# Fitting an antibody to a strand and its basic loops in a DUF2914 protein

This site on a bacterial DUF2914 domain-containing protein posed a mixed chemical problem. Its strands offered backbone groups, serine hydroxyls and small hydrophobic side chains, while lysines and arginines clustered nearby around a loop leucine. A binder had to cover nonpolar surface without stranding the polar groups beside it.

Target sequence: MSCTRVGLADTEKNTLKLVHAVMCEEIENYLPVYPAVVFSIAQEKIICFTTFDPVPETMDIFHKWYKRDHLVSLAKLTLKPPKWSSFSSMQLRNLDKGPWRVDIENADGLILKTLRFSISD

Starting antibody Fv: VH: QVQLVQSGAEVKKPGASVKVSCKGSGYTFTDIYMHWVRQAPGQRLEWIGEIDQYDGEYKYNQKFKGRVTLTVDISASTAYMELSSLRSEDTAVYYCAREADLRSLGIWGQGTLVTVSS VL: DVVMTQSPLSLPVTPGEPASISCRSSQSLAPQNGESRLNWYLQKPGQSPQLLIYGVSTRASGVPDRFSGSGSGTDFTLKISRVEAEDVGVYYCMQGFDYPPTFGQGTKVEIK

Predicted structure:
Amino acid sequence: MSCTRVGLADTEKNTLKLVHAVMCEEIENYLPVYPAVVFSIAQEKIICFTTFDPVPETMDIFHKWYKRDHLVSLAKLTLKPPKWSSFSSMQLRNLDKGPWRVDIENADGLILKTLRFSISD
Amino acid sequence: QVQLVQSGAEVKKPGASVKVSCKGSGYTFTDIYMHWVRQAPGQRLEWIGEIDQYDGEYKYNQKFKGRVTLTVDISASTAYMELSSLRSEDTAVYYCAREADLRSLGIWGQGTLVTVSS
Amino acid sequence: DVVMTQSPLSLPVTPGEPASISCRSSQSLAPQNGESRLNWYLQKPGQSPQLLIYGVSTRASGVPDRFSGSGSGTDFTLKISRVEAEDVGVYYCMQGFDYPPTFGQGTKVEIK
């Protein structure tokens, strides 16, 4: 069967690729809505949305939420082939004003992208 | 090395106030949240509140509504918890604790016994 | 408030034997906020609490690997693979997920 040999060759060159990453206020119809880089503390929650294409095999990635370099929230997200969108959210506390980032990491701890944002009055 | 050193034991009468201090060292004081937790004799730990050491904004457990004030003195690297209108059930050991990853309480002060007795 | 319920509340153990402590939350601690902020603390006699495990399963710095944490949703477990004399004290779980953060009742581990 030629499929196995073709699959092995393509898999060796087919690597996980982050194609969309955004901070947003809502998810509607599986899409991010109201993307922003500054959010009001009055928001009920904030969302980190990511899409990977391709996803070569079932695997995990992480959204690590930091305030001023302190890890505040961590989400493990399982991706499935061939393309996968997922999100994590953080419910805001009154003390969450200030500079934030989300590091999007693969299972080996490699940072694939950093999303910086702030929360204000 | 990170340390939190609290003020000494206090004896108070009902209706009085107490102010407990917590001096931090070995870290950048303004980079982290400080929490306050108490433990009455023989009882579970109870969260009082937290303060952002950068800007002095704080949140407290609604159980203490109107009685708790949290403050910081950045120049002294010291956090304070003031509890007013003391009652006998406020007798407890009061701890400060520095927030670590995932909202955990990584470093704790030695505790301050506050005794409220008539 | 989220209620944290531990069992057992008292756990006499023989040195060298395993121990297991259960912690159950009145609400799920994971899917709707994307994370589990379930922590474990040990309060040795006469001492302040010390962090053992955070994020369900991550050992704090300096904590021996005989301590392990697991669980998800509403059910969490702390295990000590081989209890030593220095492990006596009261173990607390804590959720840092919703305001206010809340602790379990504690589980007193003692040598019998």

Every structure and binding outcome here was computed, and none was measured. H: and L: mark the antibody's heavy and light chains, target residues carry no prefix, and numbering is sequential along each chain.

In the starting model, H:L102 in CDR-H3 made a backbone-to-backbone hydrogen bond with L71, and CDR-L1 met V72 and S73 farther along that strand. The CDR-H2 acids H:E50, H:D52 and H:E57 paired with the basic residues, while H:Y33 lay against K67 and L95. Each round was built on and compared with the reference, meaning the best design up to then.

## CDR-H3 and the light-chain loops

Round 1 made the change H:E99->Q in CDR-H3, where the glutamate had no consistent target contact. I'd call it a predicted loser for binding, and the start remained the reference. The variant could not be placed reliably on the target. Glutamine keeps the size but drops the charge, so the acid may have complemented the basic site or supported its own loop.

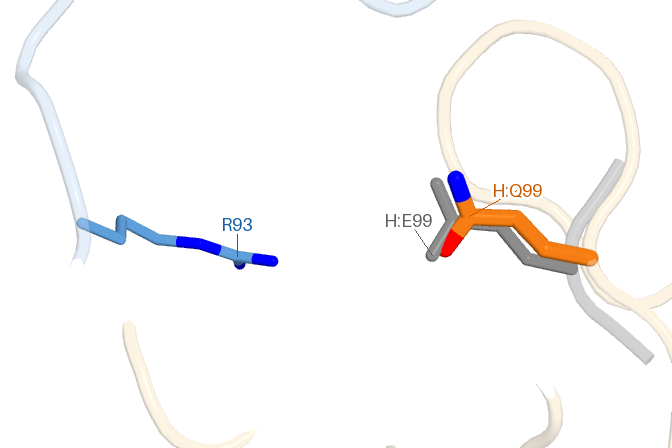
H:E99->Q is shown with target R93, with the old side chain gray, the new one orange and the target blue. Dashes in these pictures mark polar contacts in a single prediction; the text goes by what most predictions agree on, which may be fewer bonds.

Round 2 tried L:N33->L in CDR-L1, where the asparagine only grazed S89. In the prediction, this neither helped nor hurt binding, and it was not kept. Leucine brushed A75 instead, apparently trading one marginal contact for another.

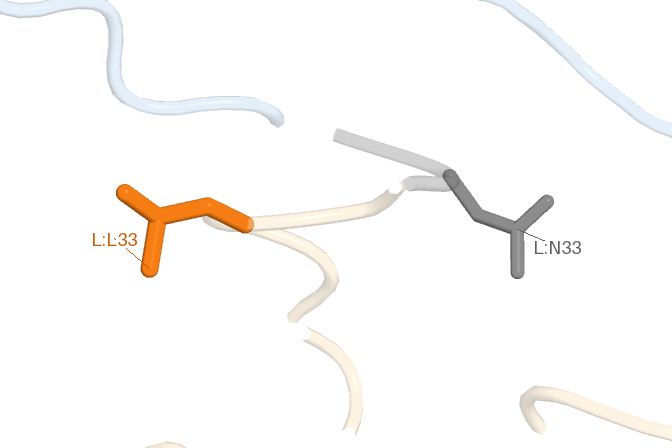
L:N33->L is shown with the old binder laid onto the new pose and no target residue near enough to draw.

Round 3 introduced L:P31->D, replacing a CDR-L1 proline that had no lasting contact with the target. The change tightened predicted binding, and this variant became the reference. Aspartate only just reached S73, and H:K59 lost its packing against L95, so the contacts did not explain the gain. Removing proline's ring may have let the loop settle differently.

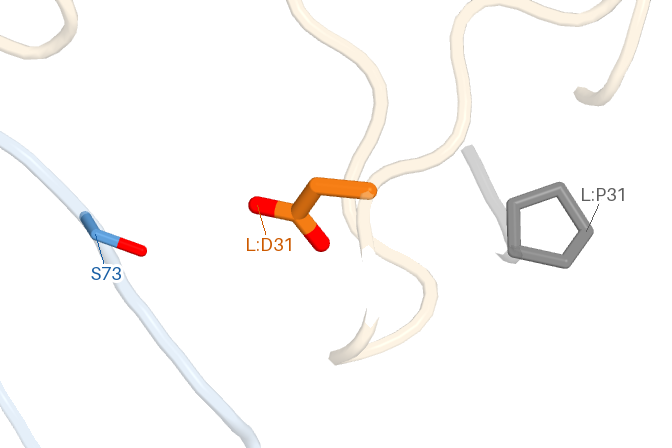
L:P31->D is shown beside target S73, with the old binder laid onto the new pose.

Round 4 combined H:E99->M/L:Y99->Q. In the reference, the glutamate skimmed H70 and the CDR-L3 tyrosine rested against R93. In predicted binding, the variant was severely impaired, and it was dropped. No dependable pose emerged. Losing either the negative charge or the aromatic surface beside R93 could have been responsible.

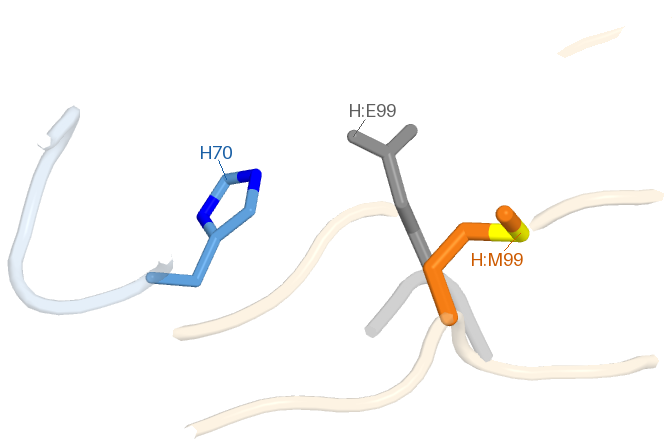
H:E99->M is shown near target H70, with the variant laid onto the earlier design's pose.

Round 5 tested L:E35->V in CDR-L1, where the glutamate now made only slight contact with L74. Its predicted binding was probably indistinguishable from that of the reference, which stayed in place. Valine packed against L74, L:D31 gained a hydrogen bond to S73, and L:Q32 settled against S89 and bonded to its backbone. These added contacts brought no clear advantage.

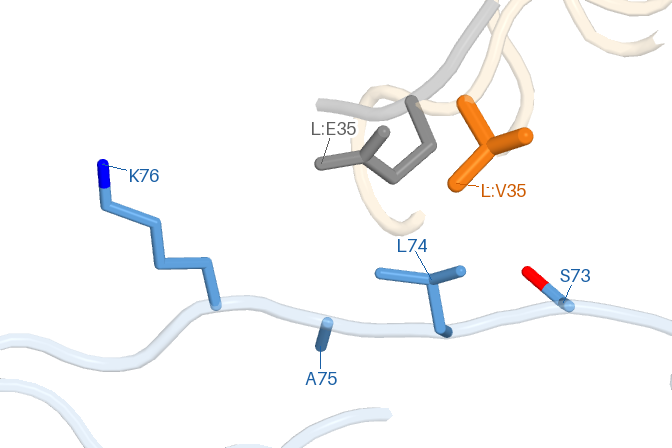
L:E35->V is shown with target S73, L74, A75 and K76.

## CDR-L1 on the strands, and the heavy-chain flank

Round 6 paired H:E57->W/L:N33->V. The glutamate had formed a salt bridge with K97, while the asparagine by now lay against A75 and S88 and hydrogen-bonded to the S89 backbone. I'd call this pair a heavy loser for predicted binding, and it was discarded. The complex could not be modelled with confidence. Tryptophan cannot replace a salt bridge, nor valine an amide's hydrogen bond, so either loss might have mattered.

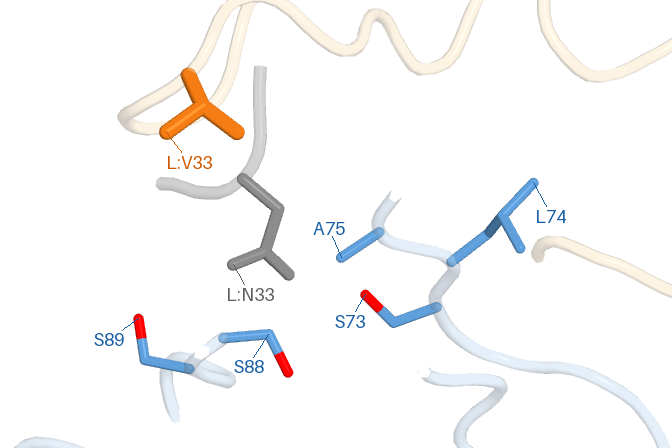
L:N33->V is shown with target S73, L74, A75, S88 and S89, with the variant laid onto the earlier design's pose.

Round 7 made H:I32->V/L:N33->I, altering a CDR-H1 isoleucine that leaned on H70 and the same asparagine beside A75, S88 and S89. When evaluated, the pair hurt predicted binding badly and was set aside. Again there was no trustworthy pose. Shorter reach toward H70 or loss of the bond to S89 could have contributed. Leucine had been tolerated at L:33, but in a design where asparagine was hardly engaged.

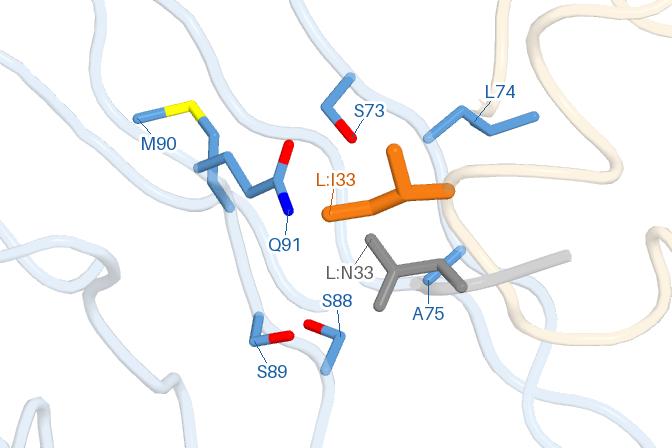
L:N33->I is shown among target S73 to A75 and S88 to Q91.

Round 8 brought L:Q32->S/L:R37->Y to CDR-L1. The glutamine had hydrogen-bonded to Q91, and the arginine to S73 and the V72 backbone. Engineered into the reference, the pair tightened predicted binding, and both changes were carried forward.

Serine bonded to the backbone and side chain of S89, and tyrosine kept the bond to V72. L:D31 and L:N33 gained hydrogen bonds to S73, and H:L102 exchanged packing against S73 for V72. Meanwhile, L:N33 left S88 and H:D52 lost its salt bridge to K67. A better-fitting polar network, or less positive charge near R93, may have helped, but neither change could be credited alone.

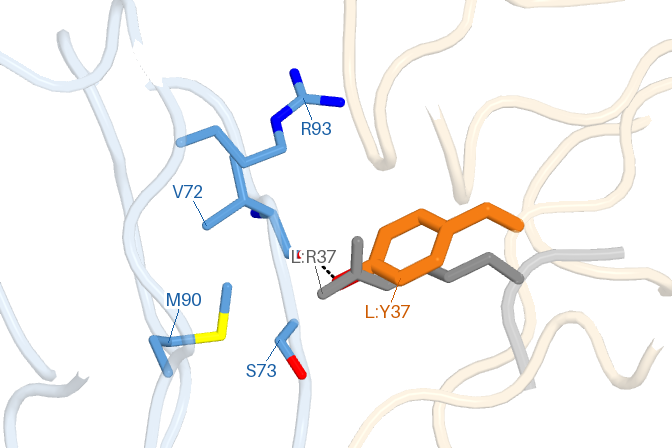
L:R37->Y is shown with target V72, S73, M90 and R93.

## CDR-H1 beside H70

Round 9 tried H:I32->L at the isoleucine resting on H70. Predicted binding was essentially unchanged, and the reference stood. Leucine also packed against H70, suggesting that this contact tolerated either branching pattern.

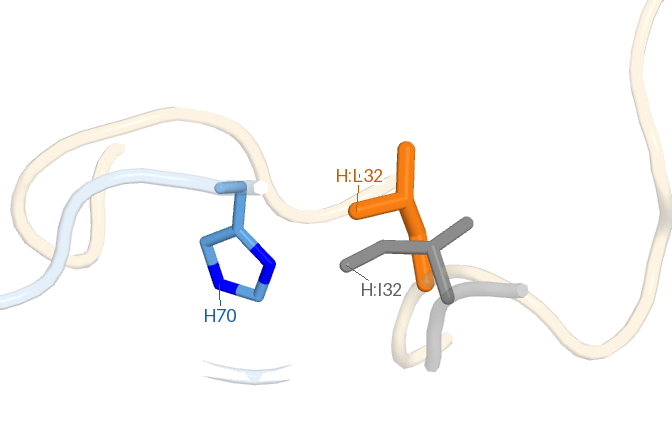
H:I32->L is shown beside target H70.

Round 10 shortened the same H70-facing residue with H:I32->V. The computed binding was probably no different from the reference's, and isoleucine stayed. Valine only grazed H70, so close packing here seemed dispensable. This pointed toward L:N33->I as the trouble in round 7, although the reference had changed in between.

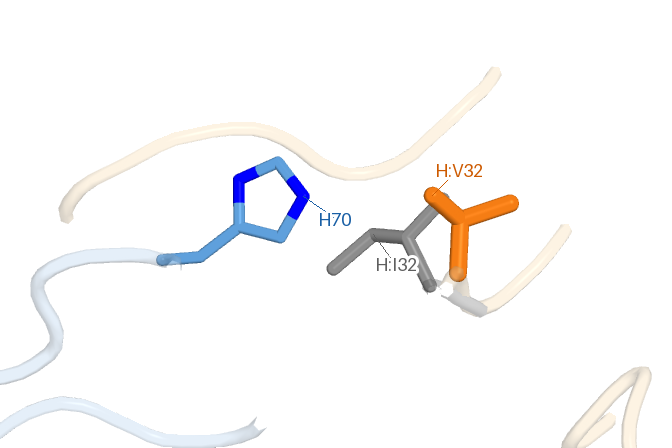
H:I32->V is shown beside target H70.

## CDR-H2 at the basic loops, and CDR-L1 along V72 to L74

Round 11 combined H:D52->Y/H:Y58->I in CDR-H2. The aspartate had a salt bridge to R68, and the tyrosine lightly touched L95. I'd call the pair a predicted loser by a wide margin, and it was not kept. Neither new residue held a target contact. H:T30 also lost its backbone hydrogen bond to R68, and H:Y33 its packing against K67 and L95. Removing the charge pair or disturbing the loop may have unseated this flank.

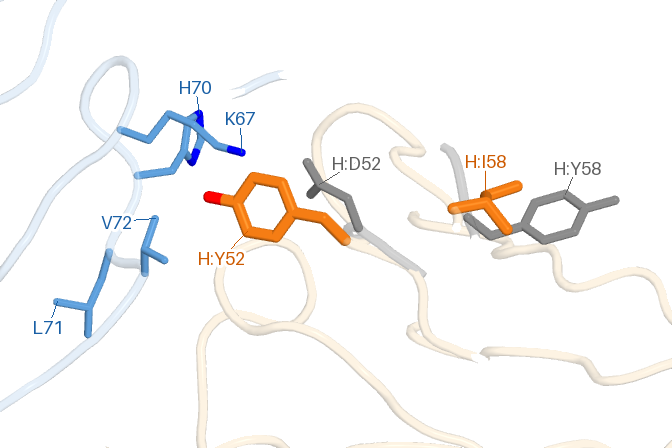
H:D52->Y/H:Y58->I is shown with target K67, H70, L71 and V72, with the old binder laid onto the new pose.

Round 12 tested H:E50->M. This glutamate had paired with R93 at the start, but in the reference it only packed against L95. The change neither helped nor hurt modelled binding and was left out. Methionine kept the L95 contact, and H:D52 regained its salt bridge to K67. By this stage, the position appeared to supply packing more than charge.

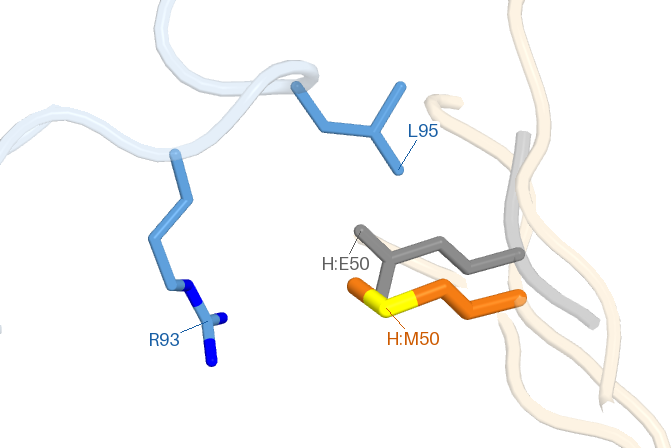
H:E50->M is shown with target R93 and L95.

Round 13 made H:D52->Y/L:Y37->Q, replacing the partner of R68 and the tyrosine bonded to the V72 backbone. Built into the reference, the pair greatly loosened predicted binding and was rejected. The new tyrosine lay against K67, while glutamine scarcely reached V72.

H:D31 picked up a salt bridge to R68, and H:E99 and H:A100 bonded to H70. However, the hydrogen bonds from H:T30 to R68 and H:D101 to L71 disappeared, as did H:L102's packing against V72. The new contacts apparently could not compensate. H:D52->Y had now appeared in two large losses, though never alone.

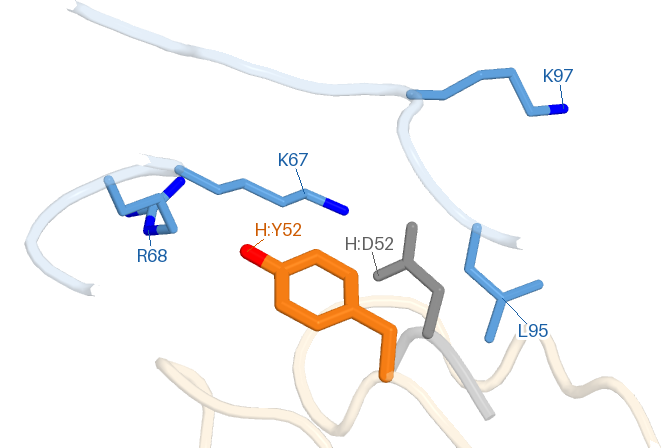
H:D52->Y is shown with target K67, R68, L95 and K97.

Round 14 applied L:E35->V to the current reference, in which the glutamate lay against S73. Predicted binding was improved, and the change was kept. Valine packed against both S73 and L74, plausibly covering the strand without the cost of stripping water from a carboxylate. Since the same change was neutral in round 5, its value seemed to depend on the loop as remodelled in round 8.

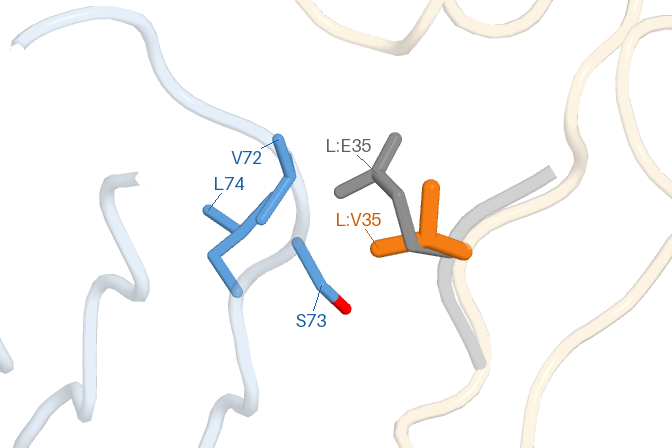
L:E35->V is shown with target V72, S73 and L74.

## The whole interface

The best design of the series came from round 14 and ranked far above the start in predicted binding. It carried L:P31->D/L:Q32->S/L:E35->V/L:R37->Y, all in CDR-L1.

Final sequence: VH: QVQLVQSGAEVKKPGASVKVSCKGSGYTFTDIYMHWVRQAPGQRLEWIGEIDQYDGEYKYNQKFKGRVTLTVDISASTAYMELSSLRSEDTAVYYCAREADLRSLGIWGQGTLVTVSS VL: DVVMTQSPLSLPVTPGEPASISCRSSQSLADSNGVSYLNWYLQKPGQSPQLLIYGVSTRASGVPDRFSGSGSGTDFTLKISRVEAEDVGVYYCMQGFDYPPTFGQGTKVEIK

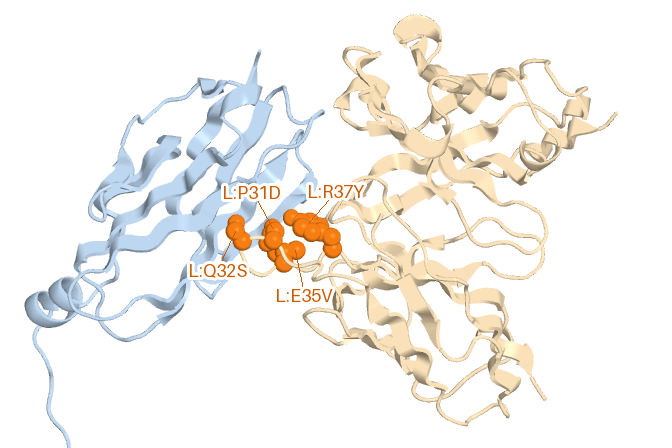
The final complex is shown with the target pale blue, the binder pale orange and side chains that differ from the start as orange spheres.

The predictions favored a CDR-L1 with short polar side chains facing the target's serines: L:D31 at S73, L:S32 at S89 and L:N33 bridging both. In that setting they favored a small hydrophobe at L:35 against L74, with tyrosine at L:37 bonded to the V72 backbone. H:D101 and H:L102 held the strand at L71, H:Y33 met K67 and L95, and L:Y99 lay against R93, though none of these four was varied alone.

On the heavy chain, the predictions favored keeping an acid at H:99 near H70 and, on evidence from paired changes only, acids at H:52 and H:57 opposite R68 and K97. H:32 tolerated leucine or valine, and H:50 tolerated methionine. The changes to avoid were neutralizing H:E99 and, less certainly, putting aromatics in place of the acids at H:52 or H:57, making an engaged L:N33 hydrophobic, or exchanging the light chain's contacting tyrosines for glutamine.